# Shaping a minibinder against a Kazal-like domain

The surface this binder covered was built around a loop bearing a cysteine, a histidine and two phenylalanines, with a short strand and one face of a helix alongside. The target was a Kazal-like domain-containing protein from Euteleosteomorpha, possibly just one domain of it, and the binder was a helical minibinder of 76 residues. Nothing was measured in a lab: every structure and outcome was a computed prediction.

Target sequence: MPGKPTFFLLLIISCLSNVQGANFKKPACYNYQQPGCPFHFEPVCGSNGVTYTNECVLCDTVRETRKKILIVKHGPC

Starting binder: SEAEREAAEERARFERFMAELKQLGSYEEKKRRFREFAAQNLSTMERLAAKLPGSPNGQFLALAALFLPEQLRRIN

Here is the predicted structure of the unmutated complex.
Amino acid sequence: MPGKPTFFLLLIISCLSNVQGANFKKPACYNYQQPGCPFHFEPVCGSNGVTYTNECVLCDTVRETRKKILIVKHGPC
Amino acid sequence: SEAEREAAEERARFERFMAELKQLGSYEEKKRRFREFAAQNLSTMERLAAKLPGSPNGQFLALAALFLPEQLRRIN
């Protein structure tokens, strides 16, 4: 019986679940409406695959590009 | 390695600096201190990050080295 594909498929499914299980979070951009971002180094990973040095910088990018970018996780990508 | 030890020390220095900034009450003093820190440390952070691209401390310093000039642009 060819059991190898079943075991390999289970490993692939586990990896895919981890990726699909990532919580995307809407950035709180309404909190960053003043000029300039705070001096906070709190990196976030954007849904576009880009690391932003803080949420405020991500929000500036959203405003400038008018593209929707969500937070995949706290910390760098 | 020597580079890894230097990177850990530089990361700690950056983290202490960020904590010190939070304690300053004046926005103008935060800007002045930030300019000083960047002038004194940015090239070291860039050098260590380039030496250690696969290290967590090297990757931290690479991102911190992007943060410094990004914030300088915003405060000038």

A script chose the replacements and applied them to the working design, meaning the best one so far.

## The third helix against the target's loop and helix

The first design combined p.Lys31Arg and p.Arg74Glu. Binder Lys31, in the second helix, had grazed target Phe39, while binder Arg74, in the third, had rested on target Cys37 and formed a salt bridge with Asp60. Following these replacements, predicted binding was weaker, and no reliable pose emerged. Glutamate could repel the target's aspartate, but neither change was tested alone, and both were dropped.

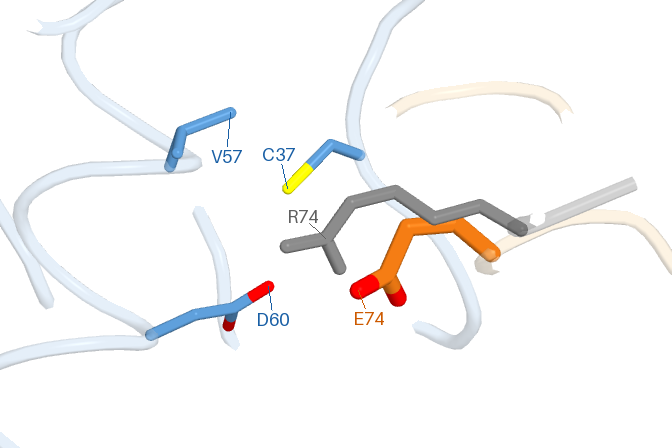
The p.Arg74Glu site, with the old side chain gray, the new one orange, and target Cys37, Val57 and Asp60 blue. Each close-up shows one of several predicted models, with close polar atoms joined by dashes; some don't hold up in repeat predictions, and the text doesn't count them.

Next came p.Ala64Lys, at a third-helix alanine that lay against target Phe41. It appeared to impair modelled binding and was discarded. The binder could not be placed with confidence, but a long, charged side chain plausibly fitted badly where a methyl group had met an aromatic ring.

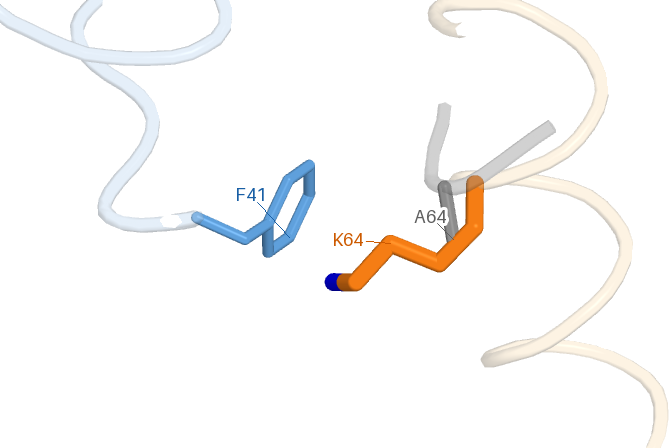
The p.Ala64Lys replacement beside target Phe41.

The p.Gln71Met design changed a third-helix glutamine that only brushed target Cys37, Pro38, Phe39, Asn54 and Val57. This variant was predicted to bind far more tightly and became the working design. Methionine settled against target Cys37, while binder Leu63 lost its contact with target Pro43. A flexible, nonpolar side chain probably suited this patch better than an amide, which is costly to bury without hydrogen bonds.

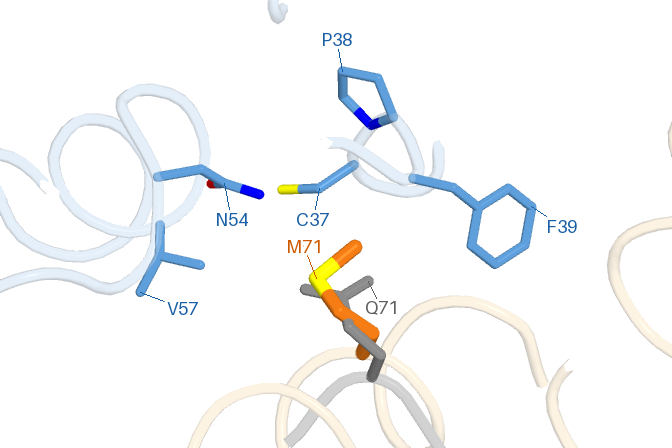
The p.Gln71Met replacement among target Cys37, Pro38, Phe39, Asn54 and Val57.

On that background, p.Arg74Met replaced an arginine that now leaned on target Cys37 and Val57 and still paired with Asp60. After the change, computed binding was weaker, so arginine stayed. Methionine touched all three residues, and binder Phe67 and Met71 gained contact with target Phe39, though binder Met18 left target His40. The extra packing apparently could not make up for the salt bridge.

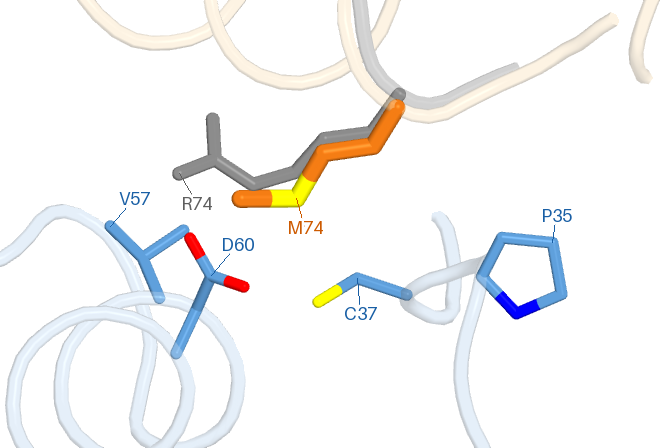
The p.Arg74Met replacement with target Pro35, Cys37, Val57 and Asp60.

With p.Phe67Tyr, a hydroxyl was added to the third-helix ring that sat against target His40, Phe41 and Thr53. This appeared to weaken predicted binding and was not kept. Tyrosine held the same partners, and binder Met71 gained target Phe39, so the contacts did not explain the loss. The hydroxyl may have been awkward to bury.

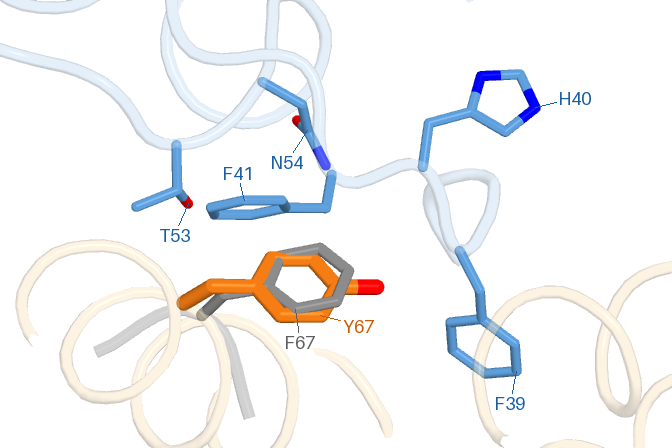
The p.Phe67Tyr replacement with target Phe39, His40, Phe41, Thr53 and Asn54.

The p.Arg74Ala design put a methyl group in place of the side chain that reached target Cys37, Val57 and Asp60. It was predicted to bind far less tightly than the working design and was set aside. No dependable pose resulted. Alanine presumably offered neither the charge for the salt bridge nor the length for packing.

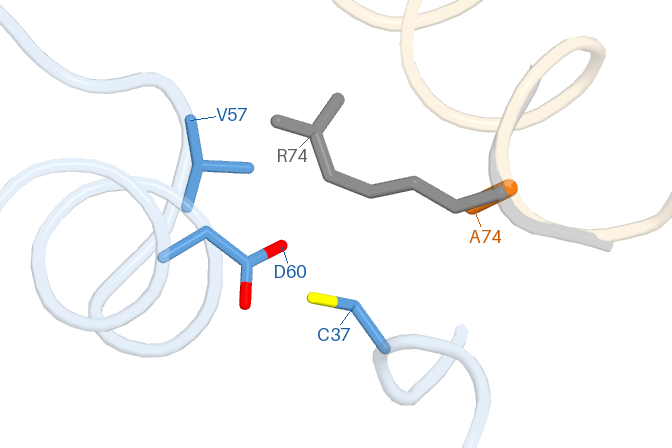
The p.Arg74Ala variant laid onto the earlier design's pose, with target Cys37, Val57 and Asp60.

In p.Arg74Thr, the same arginine, with the same target partners, gave way to a branched polar residue. Following this replacement, the binder was expected to bind more weakly, and arginine was retained. Threonine only skimmed target Gly36 and Cys37, although binder Phe67 and Met71 picked up target Phe39. Lost reach and positive charge were again the likely cause.

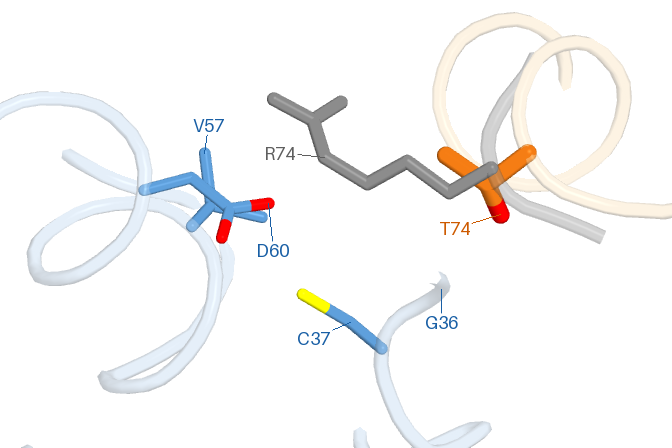
The p.Arg74Thr replacement with target Gly36, Cys37, Val57 and Asp60.

## Around the target's two loop phenylalanines

The p.Lys30Ile design altered a second-helix lysine that lay against target Phe39. It appeared to impair modelled binding severely and was rejected. Without a trustworthy pose the reason was uncertain, but lysine's flexible carbon chain may have followed the ring in a way that stiffer, branched isoleucine could not.

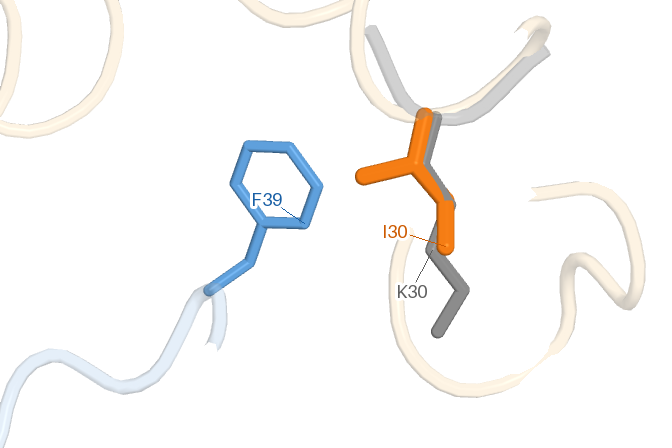
The p.Lys30Ile variant laid onto the earlier design's pose, with target Phe39.

Then p.Met71Ile exchanged the methionine resting on target Cys37 for another nonpolar residue. The variant was predicted to bind far less tightly, so methionine remained. Isoleucine met target Phe39 instead of Cys37. Together with the glutamine result, this suggested that the position needed both nonpolar character and unbranched reach.

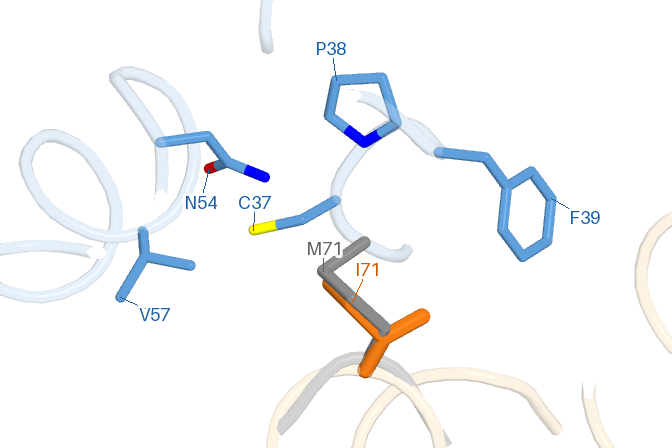
The p.Met71Ile replacement with target Cys37, Pro38, Phe39, Asn54 and Val57.

The p.Leu66Ser design changed a third-helix leucine in glancing contact with target Thr53. With serine there, computed binding was weaker, and leucine was kept. Serine made similarly faint contact, so the contacts offered little explanation. Leucine's stronger preference for a helix may have mattered.

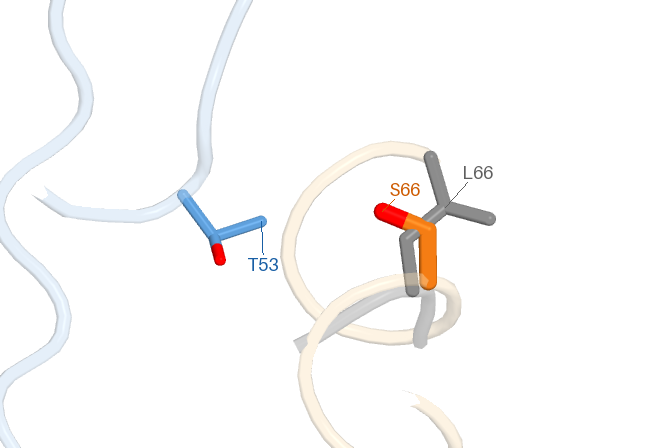
The p.Leu66Ser replacement beside target Thr53.

One turn away, p.Leu63Phe enlarged a side chain that nestled against target Phe41 and Pro76. This appeared to reduce predicted binding greatly and was dropped. No convincing pose was found, and the rigid ring may simply have been too bulky for the space.

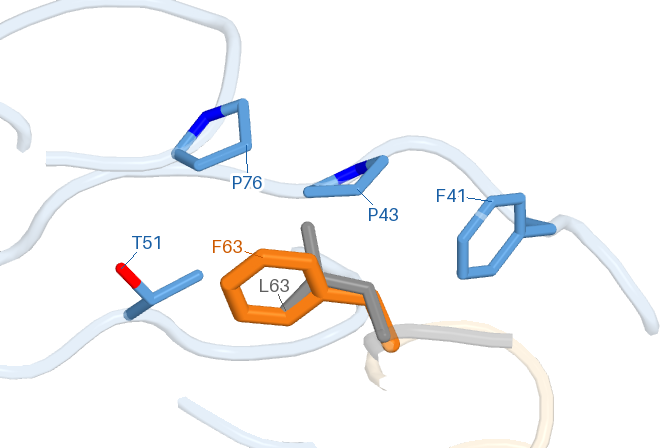
The p.Leu63Phe replacement with target Phe41, Pro43, Thr51 and Pro76.

With p.Phe67Met, a flexible chain replaced the ring that contacted target His40, Phe41 and Thr53. This variant was expected to bind far less tightly than the working design and was discarded. Its placement was unresolved, but the result suggested that nonpolar character alone could not substitute for a broad, flat ring.

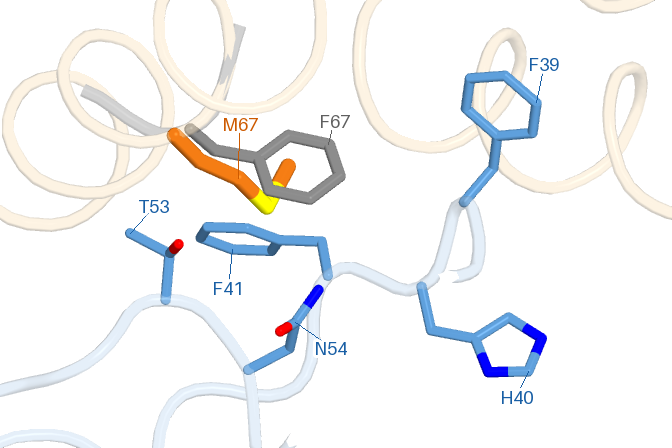
The p.Phe67Met variant laid onto the earlier design's pose, with target Phe39, His40, Phe41, Thr53 and Asn54.

The p.Phe67His design offered those same three target residues a different ring. Following the replacement, predicted binding was much weaker, again without a reliable pose, and phenylalanine stayed. Histidine is smaller and more polar. Taken with tyrosine and methionine, it pointed to a preference for a wholly nonpolar aromatic side chain.

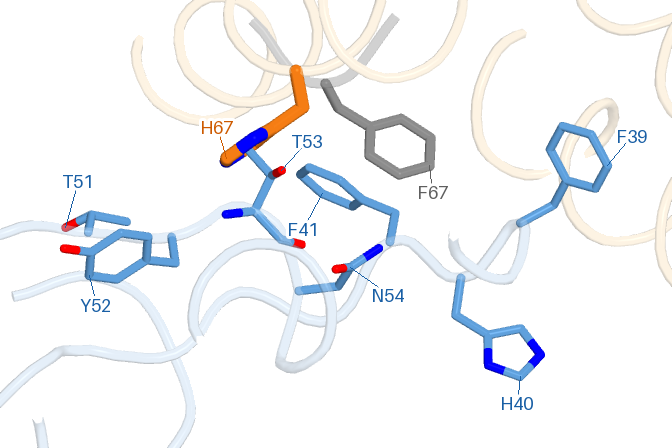
The p.Phe67His variant laid onto the earlier design's pose, with target Phe39, His40, Phe41, Thr51, Tyr52, Thr53 and Asn54.

Back in the second helix, p.Tyr27Val replaced a tyrosine that leaned on target Phe39. It appeared to leave modelled binding about the same and was not adopted. Valine hardly reached the target ring, which suggested that this particular contact contributed little at that stage.

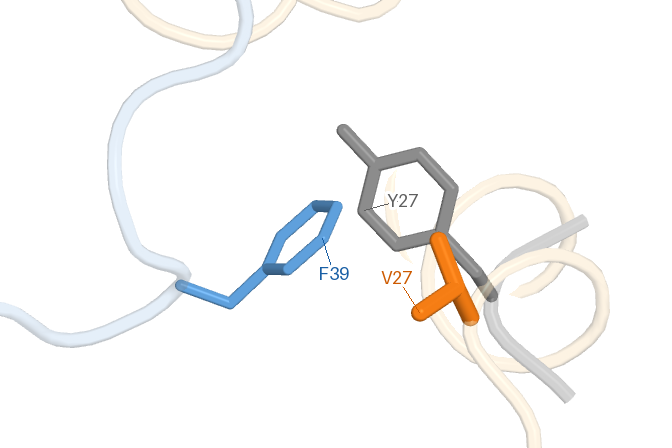
The p.Tyr27Val replacement beside target Phe39.

## The target's strand and positions outside the contact surface

The p.Glu70Gln design changed a third-helix glutamate that hydrogen-bonded to target Thr53. It was predicted to bind more tightly and became the working design, with Met71 carried along. Glutamine kept that bond, added hydrogen bonds to the backbone of target Thr51 and Thr53, and lay against Thr53 and Val57. An amide can donate hydrogen bonds as well as accept them, which probably suited this stretch of backbone better than a carboxylate.

Elsewhere, binder Tyr27 gained a hydrogen bond to the backbone of target Cys37, and binder Leu66 closed onto target Thr51 and Thr53. Binder Met18 and Ala64 lost their respective contacts with target His40 and Phe41.

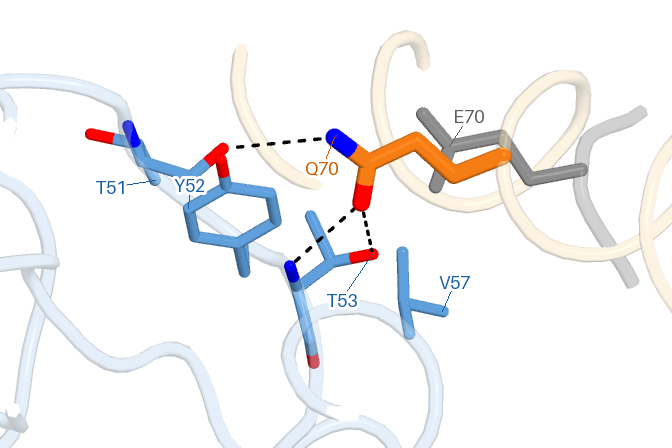
The p.Glu70Gln replacement with target Thr51, Tyr52, Thr53 and Val57.

In p.Ser43Ala, the replaced residue was a second-helix serine with no lasting target contact. After this change, computed binding was weaker, so serine was retained. Alanine made no steady contact either, leaving the loss unexplained by the interface. An effect on the binder's own fold was possible.

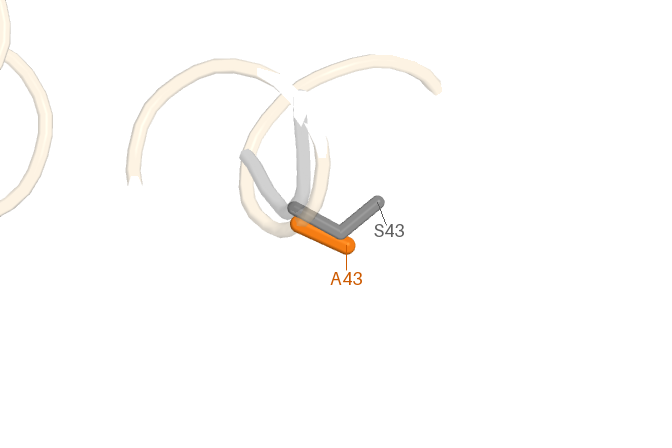
The p.Ser43Ala replacement, with no target residue close enough to draw.

The p.Gln23Lys design placed a positive charge at a first-helix position that had no regular partner on the target. Predicted binding appeared essentially unaffected, and glutamine stayed. Lysine found no partner either, which probably explained the indifference.

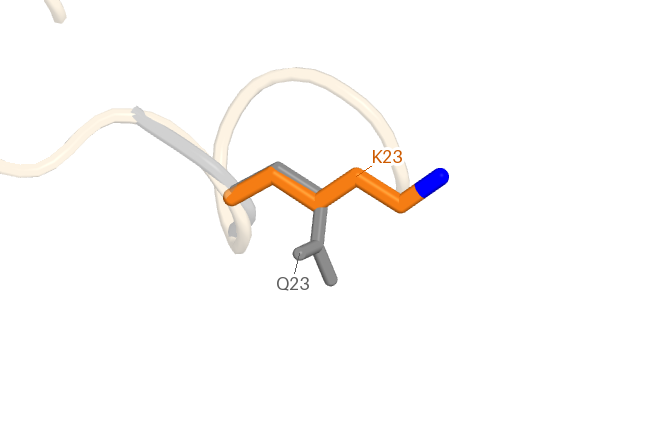
The p.Gln23Lys replacement, with no target residue near enough to show.

The paired replacements p.Leu68His and p.Pro69His changed third-helix neighbours, neither of which consistently touched the target. This variant was predicted to bind more tightly than the working design, and both were carried forward. Neither histidine made steady target contact, though binder Arg74 shifted its packing from target Cys37 to Val57. Removing a proline may have let the helix sit more favorably, but the contacts did not establish that, and neither replacement could be credited alone.

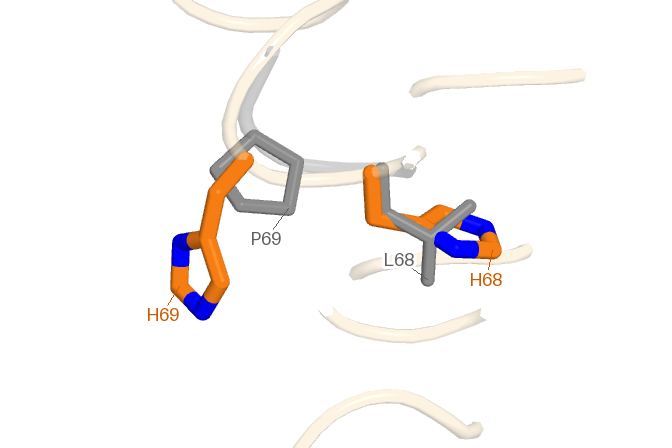
The p.Leu68His and p.Pro69His replacements, with no target residue close enough to draw.

## The interface as a whole

The best design overall carried p.Leu68His, p.Pro69His, p.Glu70Gln and p.Gln71Met. It was predicted to bind far more strongly than the starting binder, and its interface was modelled with confidence.

Final binder: SEAEREAAEERARFERFMAELKQLGSYEEKKRRFREFAAQNLSTMERLAAKLPGSPNGQFLALAALFHHQMLRRIN

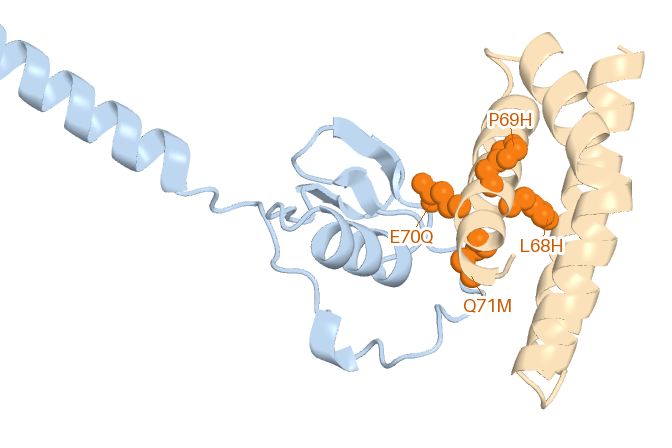
The whole final complex, with the target pale blue, the binder pale orange and the side chains that differ from the start as orange spheres.

The predictions favored a binder that enclosed the target's two loop phenylalanines in close-fitting, largely nonpolar packing. In the final complex, target Phe39 was surrounded by binder Leu21, Tyr27, Lys30, Lys31, Phe34, Phe67, Met71 and Ile75. Target Phe41 met binder Phe14, Phe60, Leu63 and Phe67. Along the target's helix, binder Arg73 and Arg74 formed salt bridges with target Glu64 and Asp60, respectively, although Arg73 was never varied.

The binder's third helix carried most of the interface. There the predictions favored leucine at 63 and 66, a small residue at 64, a nonpolar aromatic ring at 67, an amide able to bond to the target backbone at 70, a flexible nonpolar chain at 71, and a long, positively charged side chain at 74. They also favored the histidine pair at 68 and 69 over leucine and proline.

The changes to avoid, by these predictions, were an aromatic ring at binder position 63, lysine at 64, serine at 66, isoleucine at 30 or 71, a polar or missing ring at 67, and loss of the arginine at 74. They also favored keeping binder Ser43 over alanine, even though it had no steady contact with the target.